The binder covers a largely helical face of the ribonuclease VapC from Pyrodictiaceae, where exposed hydrophobic side chains lie among charged residues and short loops. It is an 80-residue minibinder that reaches this surface mainly through its first and third helices.

Target sequence: MIYVDTNVVVSYVNRRDPLHEAAERLVARLRSRGLVASQLVVLELFAVYSRVMKVNDIELEAIVEYSLATLGARVEQVECVKLFAEAQRYAHVLRLRTLDLLHVVSAYLLGAEGIATFDRDIVAKSTTIEETLGLRVYTSPQPSNRS

Starting binder sequence: MRRRKKYTKKDYIYYFERLIKVLGKFLGEEEQEEAEEALDEYEDIIEDVDENDAEEIFRKRLRNLFKALREAREKEEEKK

This is the structural model for those sequences.
Amino acid sequence: MIYVDTNVVVSYVNRRDPLHEAAERLVARLRSRGLVASQLVVLELFAVYSRVMKVNDIELEAIVEYSLATLGARVEQVECVKLFAEAQRYAHVLRLRTLDLLHVVSAYLLGAEGIATFDRDIVAKSTTIEETLGLRVYTSPQPSNRS
Amino acid sequence: MRRRKKYTKKDYIYYFERLIKVLGKFLGEEEQEEAEEALDEYEDIIEDVDENDAEEIFRKRLRNLFKALREAREKEEEKK
Repeated sequence: MIYVDTNVVVSYVNRRDPLHEAAERLVARLRSRGLVASQLVVLELFAVYSRVMKVNDIELEAIVEYSLATLGARVEQVECVKLFAEAQRYAHVLRLRTLDLLHVVSAYLLGAEGIATFDRDIVAKSTTIEETLGLRVYTSPQPSNRS
Repeated sequence: MRRRKKYTKKDYIYYFERLIKVLGKFLGEEEQEEAEEALDEYEDIIEDVDENDAEEIFRKRLRNLFKALREAREKEEEKK
């Protein structure tokens, strides 16, 4: 199974996102292996959509559900105390921002084969992440774009 | 601590319509057609639904819509 970062979910769902086509190609390559997200991705989707849309609580819940359903990702729970403890354990090696660190460690704790992301900091750490956690980083080359 | 306000059938009709409008920036042409059809069907069905069942029917119709939207998007992607 492949853990999907929030930016992949948003770029896949939003046809007008600059990375939409890259997200379609990435998902097409990975979907047959099973896509998974954690409660952290769910929380980030709530936060992102709450800032960019004028929606009430029912609408916000529905848009988040729509996003994950459209992608075909399952939501799996990661035990939070363990997540924070493991993130602290690997923080000095990975040297990622908090949310990036939590995503990478969430993918590891779920037993994912890899993490799909467009985050440049995670991608730059691909070798370290694979060597430390056995987790591959999947991304797409961004097409050349003059927009 | 106060819980969320209960919503009426009229509230759910309004929210279904608003949701489709908000989703519109995410939807392709075929998905938009599916969403408009789903709204028309929902408006017809909800008139006969008991007030106590309104939330259950809303959530069920949304799940059905989201499945249809995913199928429509997959068809468009297969043409590429």

All structures and outcomes are computed, not measured, with each effect judged by comparing how a structure prediction model scores the interfaces. Each step mutates the baseline, the best design up to that point.

## Step 1: Tyr15→His

Tyr15, in the binder's first helix, rests against target Asn56 and Ile58. With histidine here, the design ranks far better and becomes the baseline. His15 keeps the Ile58 contact and hydrogen-bonds to target Asn56 and Glu59, while binder Tyr7 also gains a bond to Asn56. The compact, polar ring probably suits this partly polar site better.

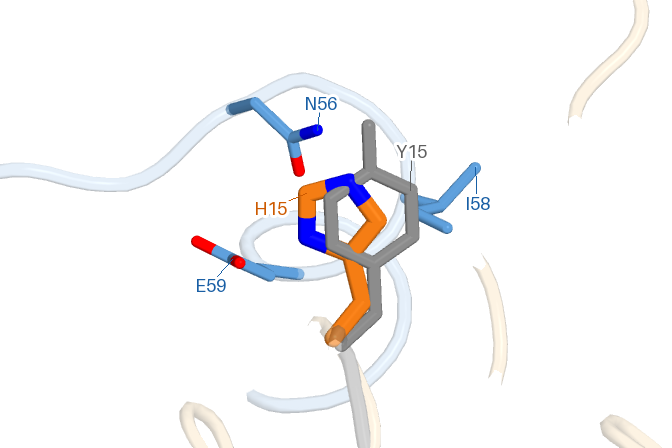
Tyr15→His beside target Asn56, Ile58 and Glu59, with the old side chain in gray, the new one in orange and target residues in blue. The close-ups each come from a single predicted structure, whose polar contacts are dashed; the text follows the consensus of the predictions, so the two can differ.

## Step 2: Arg18→Met

Binder Arg18, in the same helix, forms a salt bridge with target Glu59 and a hydrogen bond to the backbone of target Lys54. The methionine variant scores below the baseline. It still touches Glu59 but makes neither polar bond, and binder Tyr7 loses its bond to Asn56. Chain length without charge appears insufficient here.

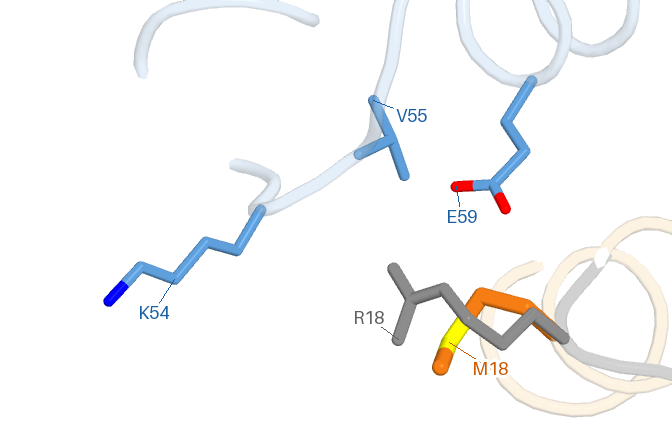
Arg18→Met with target Lys54, Val55 and Glu59.

## Step 3: Tyr12→Ala

The binder's Tyr12, also in the first helix, lies against target Ile58. Trimming it to alanine makes the design far less likely to bind, by the model. Ala12 has no stable contact, and binder Tyr7 loses its hydrogen bond to target Asp57. The ring probably both covers Ile58 and helps position its neighbors.

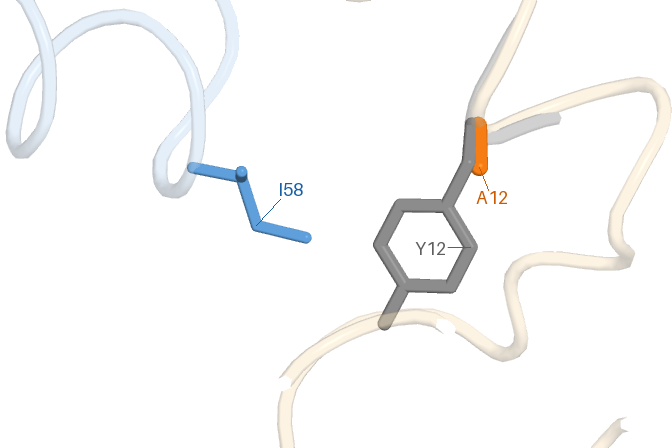
Tyr12→Ala with target Ile58.

## Step 4: Phe26→Leu

At the end of the binder's first helix, Phe26 nestles among target Val13, Asn14, Tyr49, Met53 and Tyr66, and its backbone bonds to target Arg15. Leucine ranks worse. It keeps a backbone bond to Arg15 but packs only against Asn14 and Met53, suggesting that it is too small for this mostly hydrophobic pocket.

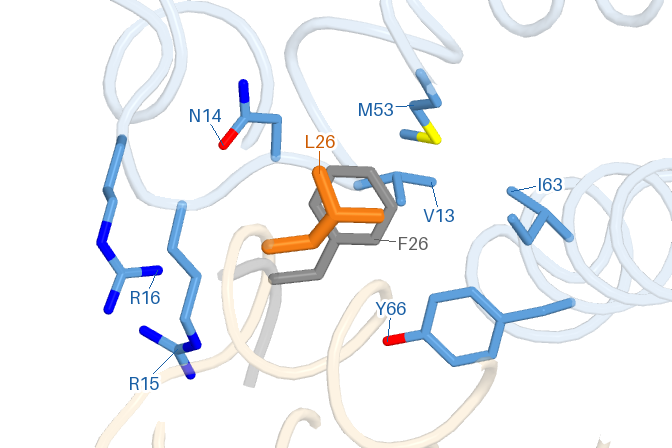
Phe26→Leu with target Val13, Asn14, Arg15, Arg16, Met53, Ile63 and Tyr66.

## Step 5: Glu31→Ala

Glu31 reaches from the binder's second helix to form a salt bridge with target Arg15. The alanine variant is far inferior by the score. The bridge disappears, and binder Phe26 loses its contacts with target Arg15 and Tyr66. A new salt bridge from binder Arg63 to target Glu65 does not compensate. Glu31 may help hold this end of the interface in place.

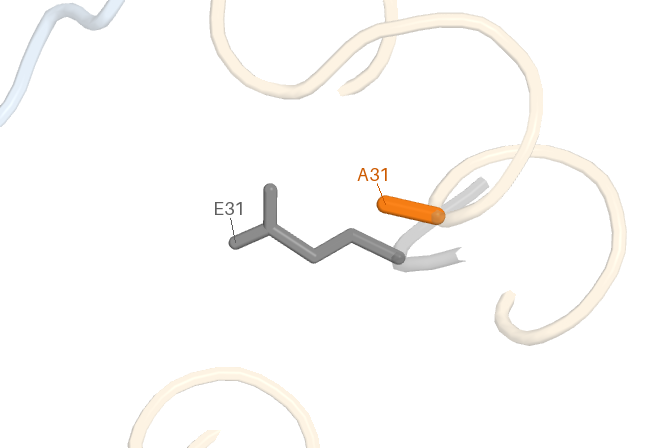
Glu31→Ala, with the old binder laid onto the new pose and no target residue near enough to draw.

## Step 6: Glu76→Asn

Binder Glu76, in the third helix, also pairs with target Arg15. Asparagine leaves the design less likely to bind, by the model. The shorter, neutral side chain makes no lasting contact, and the other contacts hold, so the lost salt bridge is the likely cause.

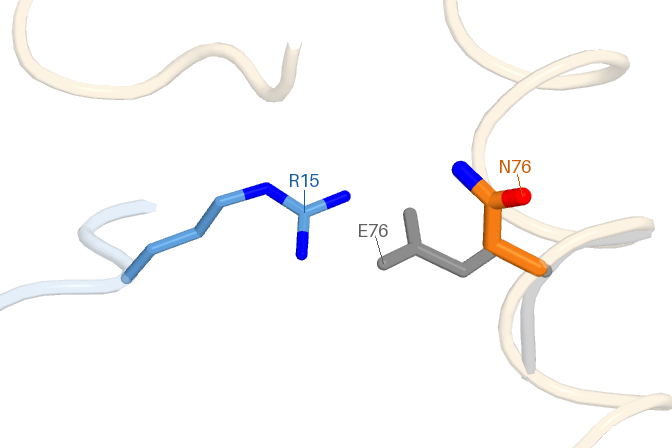
Glu76→Asn with target Arg15.

## Step 7: Glu31→Gly

Binder Glu31, the second helix's salt-bridge partner for target Arg15, now loses its side chain entirely. The result ranks worse, though the drop is smaller than with alanine. The bridge is gone, as is the hydrogen bond from binder Arg73 to target Tyr66. The missing charge plausibly accounts for both declines, but not for glycine's milder effect.

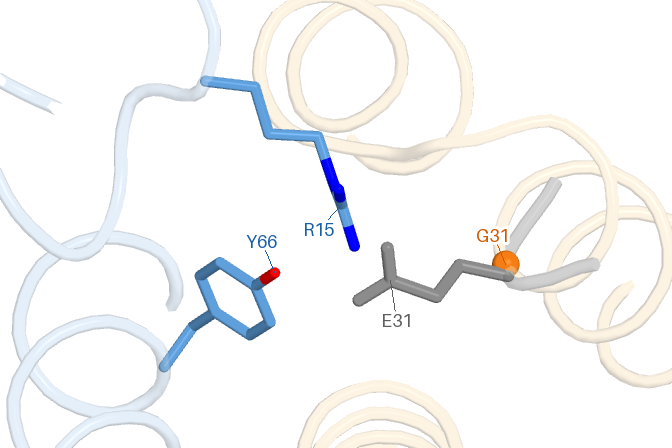
Glu31→Gly with target Arg15 and Tyr66.

## Step 8: Phe26→Trp

Binder Phe26 occupies the pocket lined by target Val13, Asn14, Tyr49, Met53 and Tyr66. Tryptophan scores above the baseline and is carried forward with His15. It retains these partners and the backbone bond to Arg15 and adds target Ile63, although binder Val22 loses contact with target Val55. Together with the leucine result, this suggests that the pocket rewards a large aromatic surface.

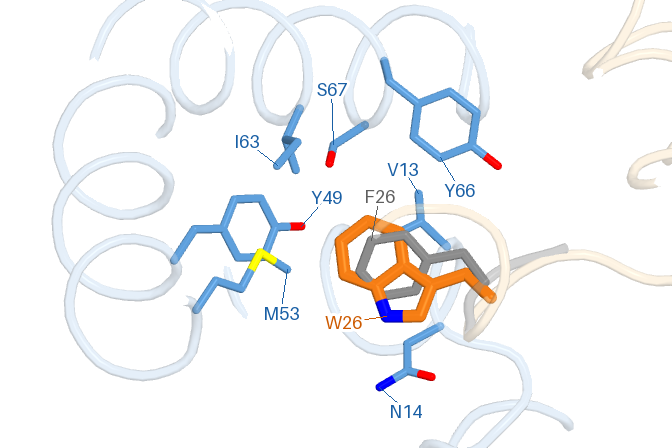
Phe26→Trp with target Val13, Asn14, Tyr49, Met53, Ile63, Tyr66 and Ser67.

## Step 9: Glu37→Arg

Glu37, in the binder's second helix, has no stable contact with the target. After the charge reversal the design ranks about the same, and the baseline stays. Arg37 finds no partner either, presumably because it lies away from the interface.

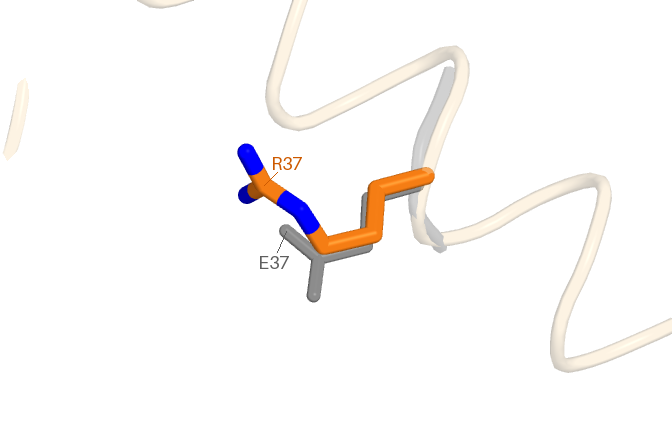
Glu37→Arg, with no target residue near enough to draw.

## Step 10: Lys25→Arg

Binder Lys25, late in the first helix, leans on target Arg16 and hydrogen-bonds to it through the backbone. Arginine scores level with the baseline and is not kept. It preserves the packing, lacks the hydrogen bond and brings its positive charge close to that of Arg16. Either basic side chain seems acceptable.

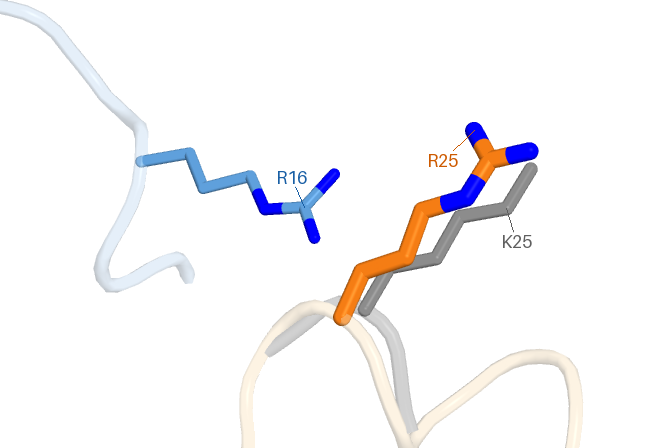
Lys25→Arg with target Arg16.

## Step 11: Arg4→Glu

In the baseline, Arg4 of the binder's N-terminal loop touches target Ile58 and forms a salt bridge with target Glu61. The glutamate variant is about as likely to bind, by the model, and is set aside. Glu4 loses both contacts, which suggests that this peripheral, possibly mobile residue contributes little.

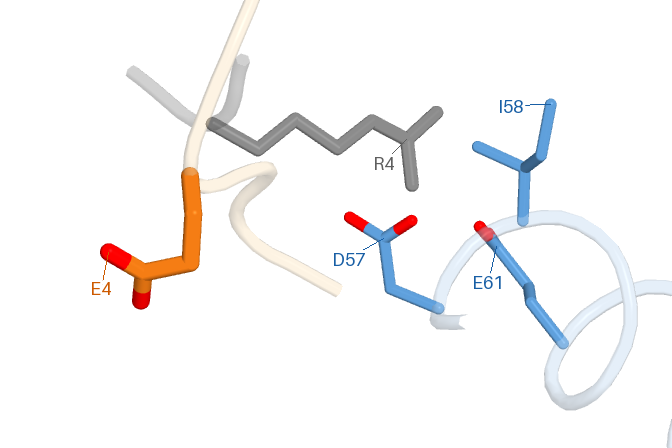
Arg4→Glu with target Asp57, Ile58 and Glu61.

## Step 12: Arg63→Pro

Arg63, within the binder's third helix, only grazes target Glu65. With proline the design ranks far worse. Pro63 grazes the same residue, so direct contact does not explain the drop. Proline cannot donate a helical hydrogen bond and probably distorts the helix. Consistent with this, contacts shift elsewhere: binder Leu62 meets target Ala62, and binder Leu19 leaves target Glu59.

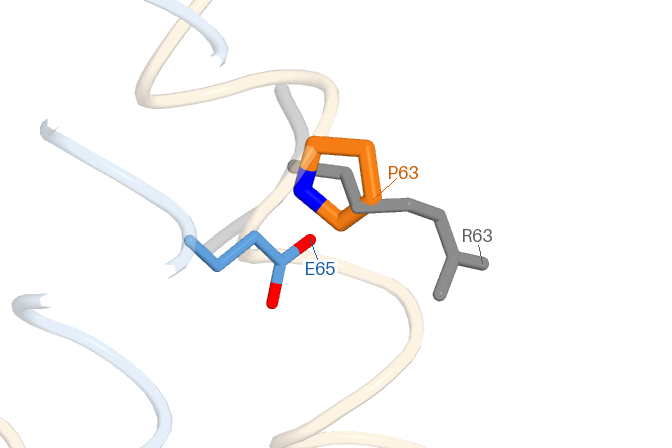
Arg63→Pro with target Glu65.

## Step 13: Arg73→Gln

From the third helix, binder Arg73 hydrogen-bonds to the backbone of target Tyr12 and Val13 and to target Tyr66, and packs against target Thr70. Glutamine is inferior by the score. It merely brushes target Tyr12, Arg15, His20 and Glu24. Arginine's reach and multiple hydrogen-bond donors appear to outweigh any repulsion from the nearby Arg15.

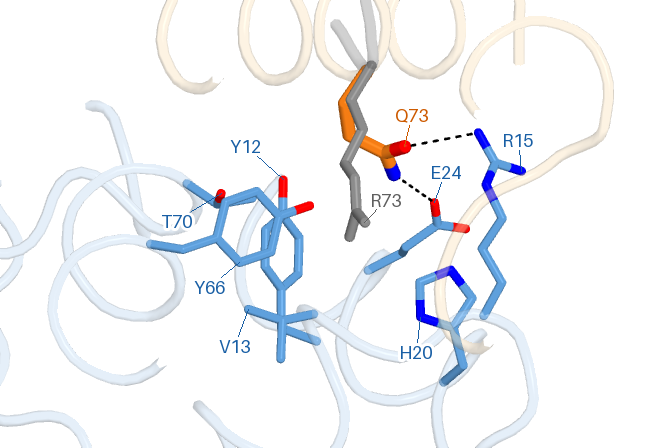
Arg73→Gln with target Tyr12, Val13, Arg15, His20, Glu24, Tyr66 and Thr70.

## Step 14: Phe66→Leu

Binder Phe66, in the third helix, lies across target Ala62, Glu65 and Tyr66. The leucine variant scores far below the baseline. It keeps Glu65 and Tyr66 but loses Ala62, and several contacts elsewhere rearrange. A flat ring probably covers this stretch of target helix better than a smaller, branched side chain.

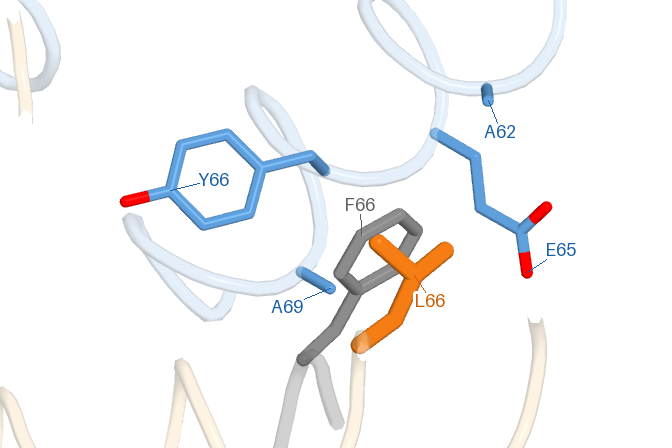
Binder Phe66→Leu with target Ala62, Glu65, Tyr66 and Ala69.

## Step 15: Glu31→Leu

Binder Glu31, still paired with target Arg15, is exchanged for a hydrophobic residue of similar size. This design is far less likely to bind, by the model. Leu31 hardly reaches Arg15, binder Trp26 loses its backbone bond to that residue, and binder Leu69 leaves target Tyr66. As with alanine and glycine, the absent negative charge is the probable cause, and bulk does not replace it.

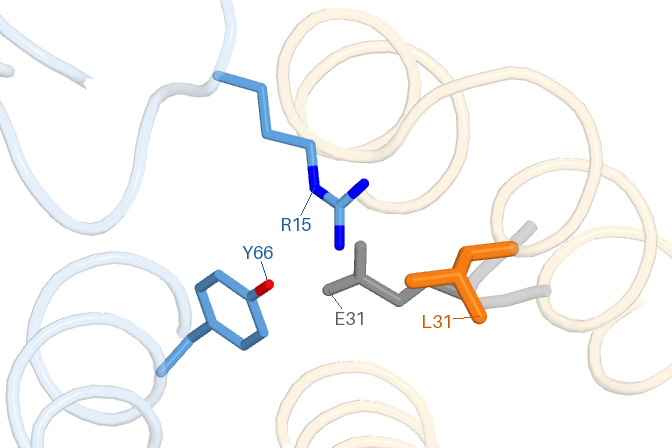
Glu31→Leu with target Arg15 and Tyr66.

## Step 16: Phe66→Tyr

Binder Phe66, which covers target Ala62, Glu65 and Tyr66, gains a hydroxyl group. The design ranks about level with the baseline, which retains phenylalanine. The tyrosine hydrogen-bonds to the backbone of target Ala62 and packs against target Glu65, Tyr66 and Ala69. Given the leucine result, the ring seems to be what matters, with little net gain from the added bond.

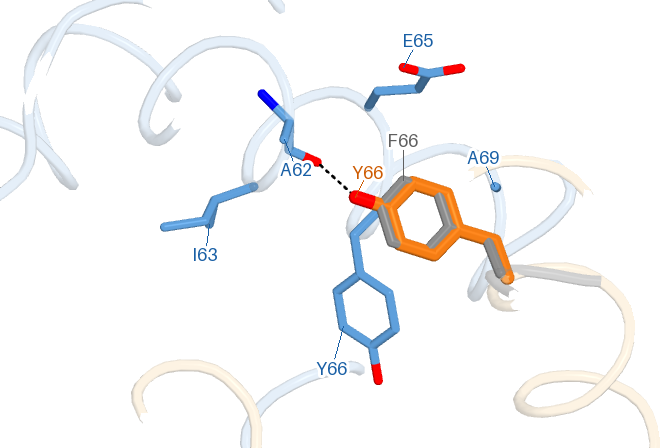
Binder Phe66→Tyr with target Ala62, Ile63, Glu65, Tyr66 and Ala69.

## Step 17: Phe58→Trp

Phe58, in the binder's third helix, sits against target Ile58. Tryptophan is superior by the score and joins the baseline. Its partner is still Ile58, and binder Leu19 loses contact with target Glu59, so the contacts offer no clear explanation. The larger ring may cover the isoleucine more completely.

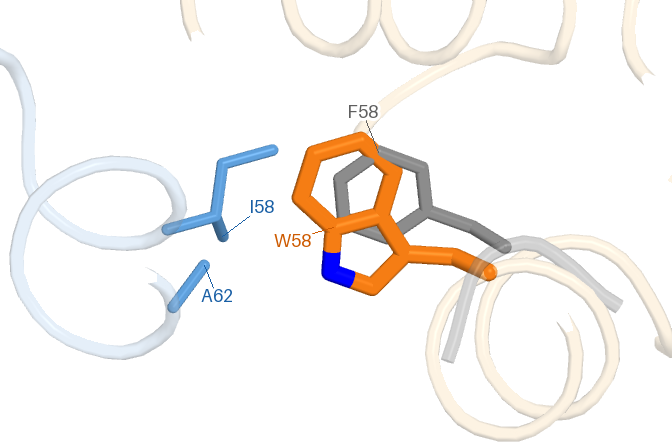
Binder Phe58→Trp with target Ile58 and Ala62.

The best design overall carries Tyr15→His/Phe26→Trp/Phe58→Trp. It ranks far better than the starting binder, and its interface is predicted with confidence.

Final binder sequence: MRRRKKYTKKDYIYHFERLIKVLGKWLGEEEQEEAEEALDEYEDIIEDVDENDAEEIWRKRLRNLFKALREAREKEEEKK

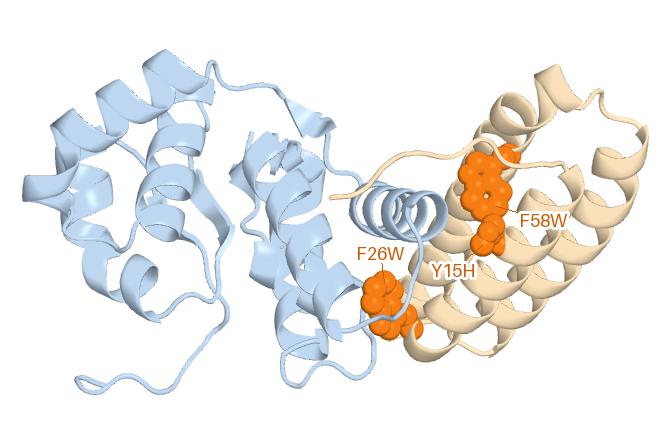
The whole final complex, with the target in pale blue, the binder in pale orange and the side chains that differ from the start as orange spheres.

## What the target wants from a binder

The predictions favor aromatic side chains on three hydrophobic sites. Binder Trp26 fills the pocket around target Val13, Tyr49, Met53, Ile63 and Tyr66. Phenylalanine or tyrosine at binder position 66 covers the target helix near Ala62 and Glu65, and binder Tyr12 and Trp58 shield target Ile58.

Around these sites, the predictions favor matched polar groups on the binder: His15 for target Asn56 and Glu59, Arg18 for Glu59 and the Lys54 backbone, Glu31 and Glu76 for target Arg15, and Arg73 for the backbone of target Tyr12 and Val13. Binder positions 4, 25 and 37 tolerate the mutations tried.

By the model, the changes to avoid are shrinking the rings at binder positions 12, 26 and 66, neutralizing positions 18, 31, 73 or 76, and placing proline within the third helix.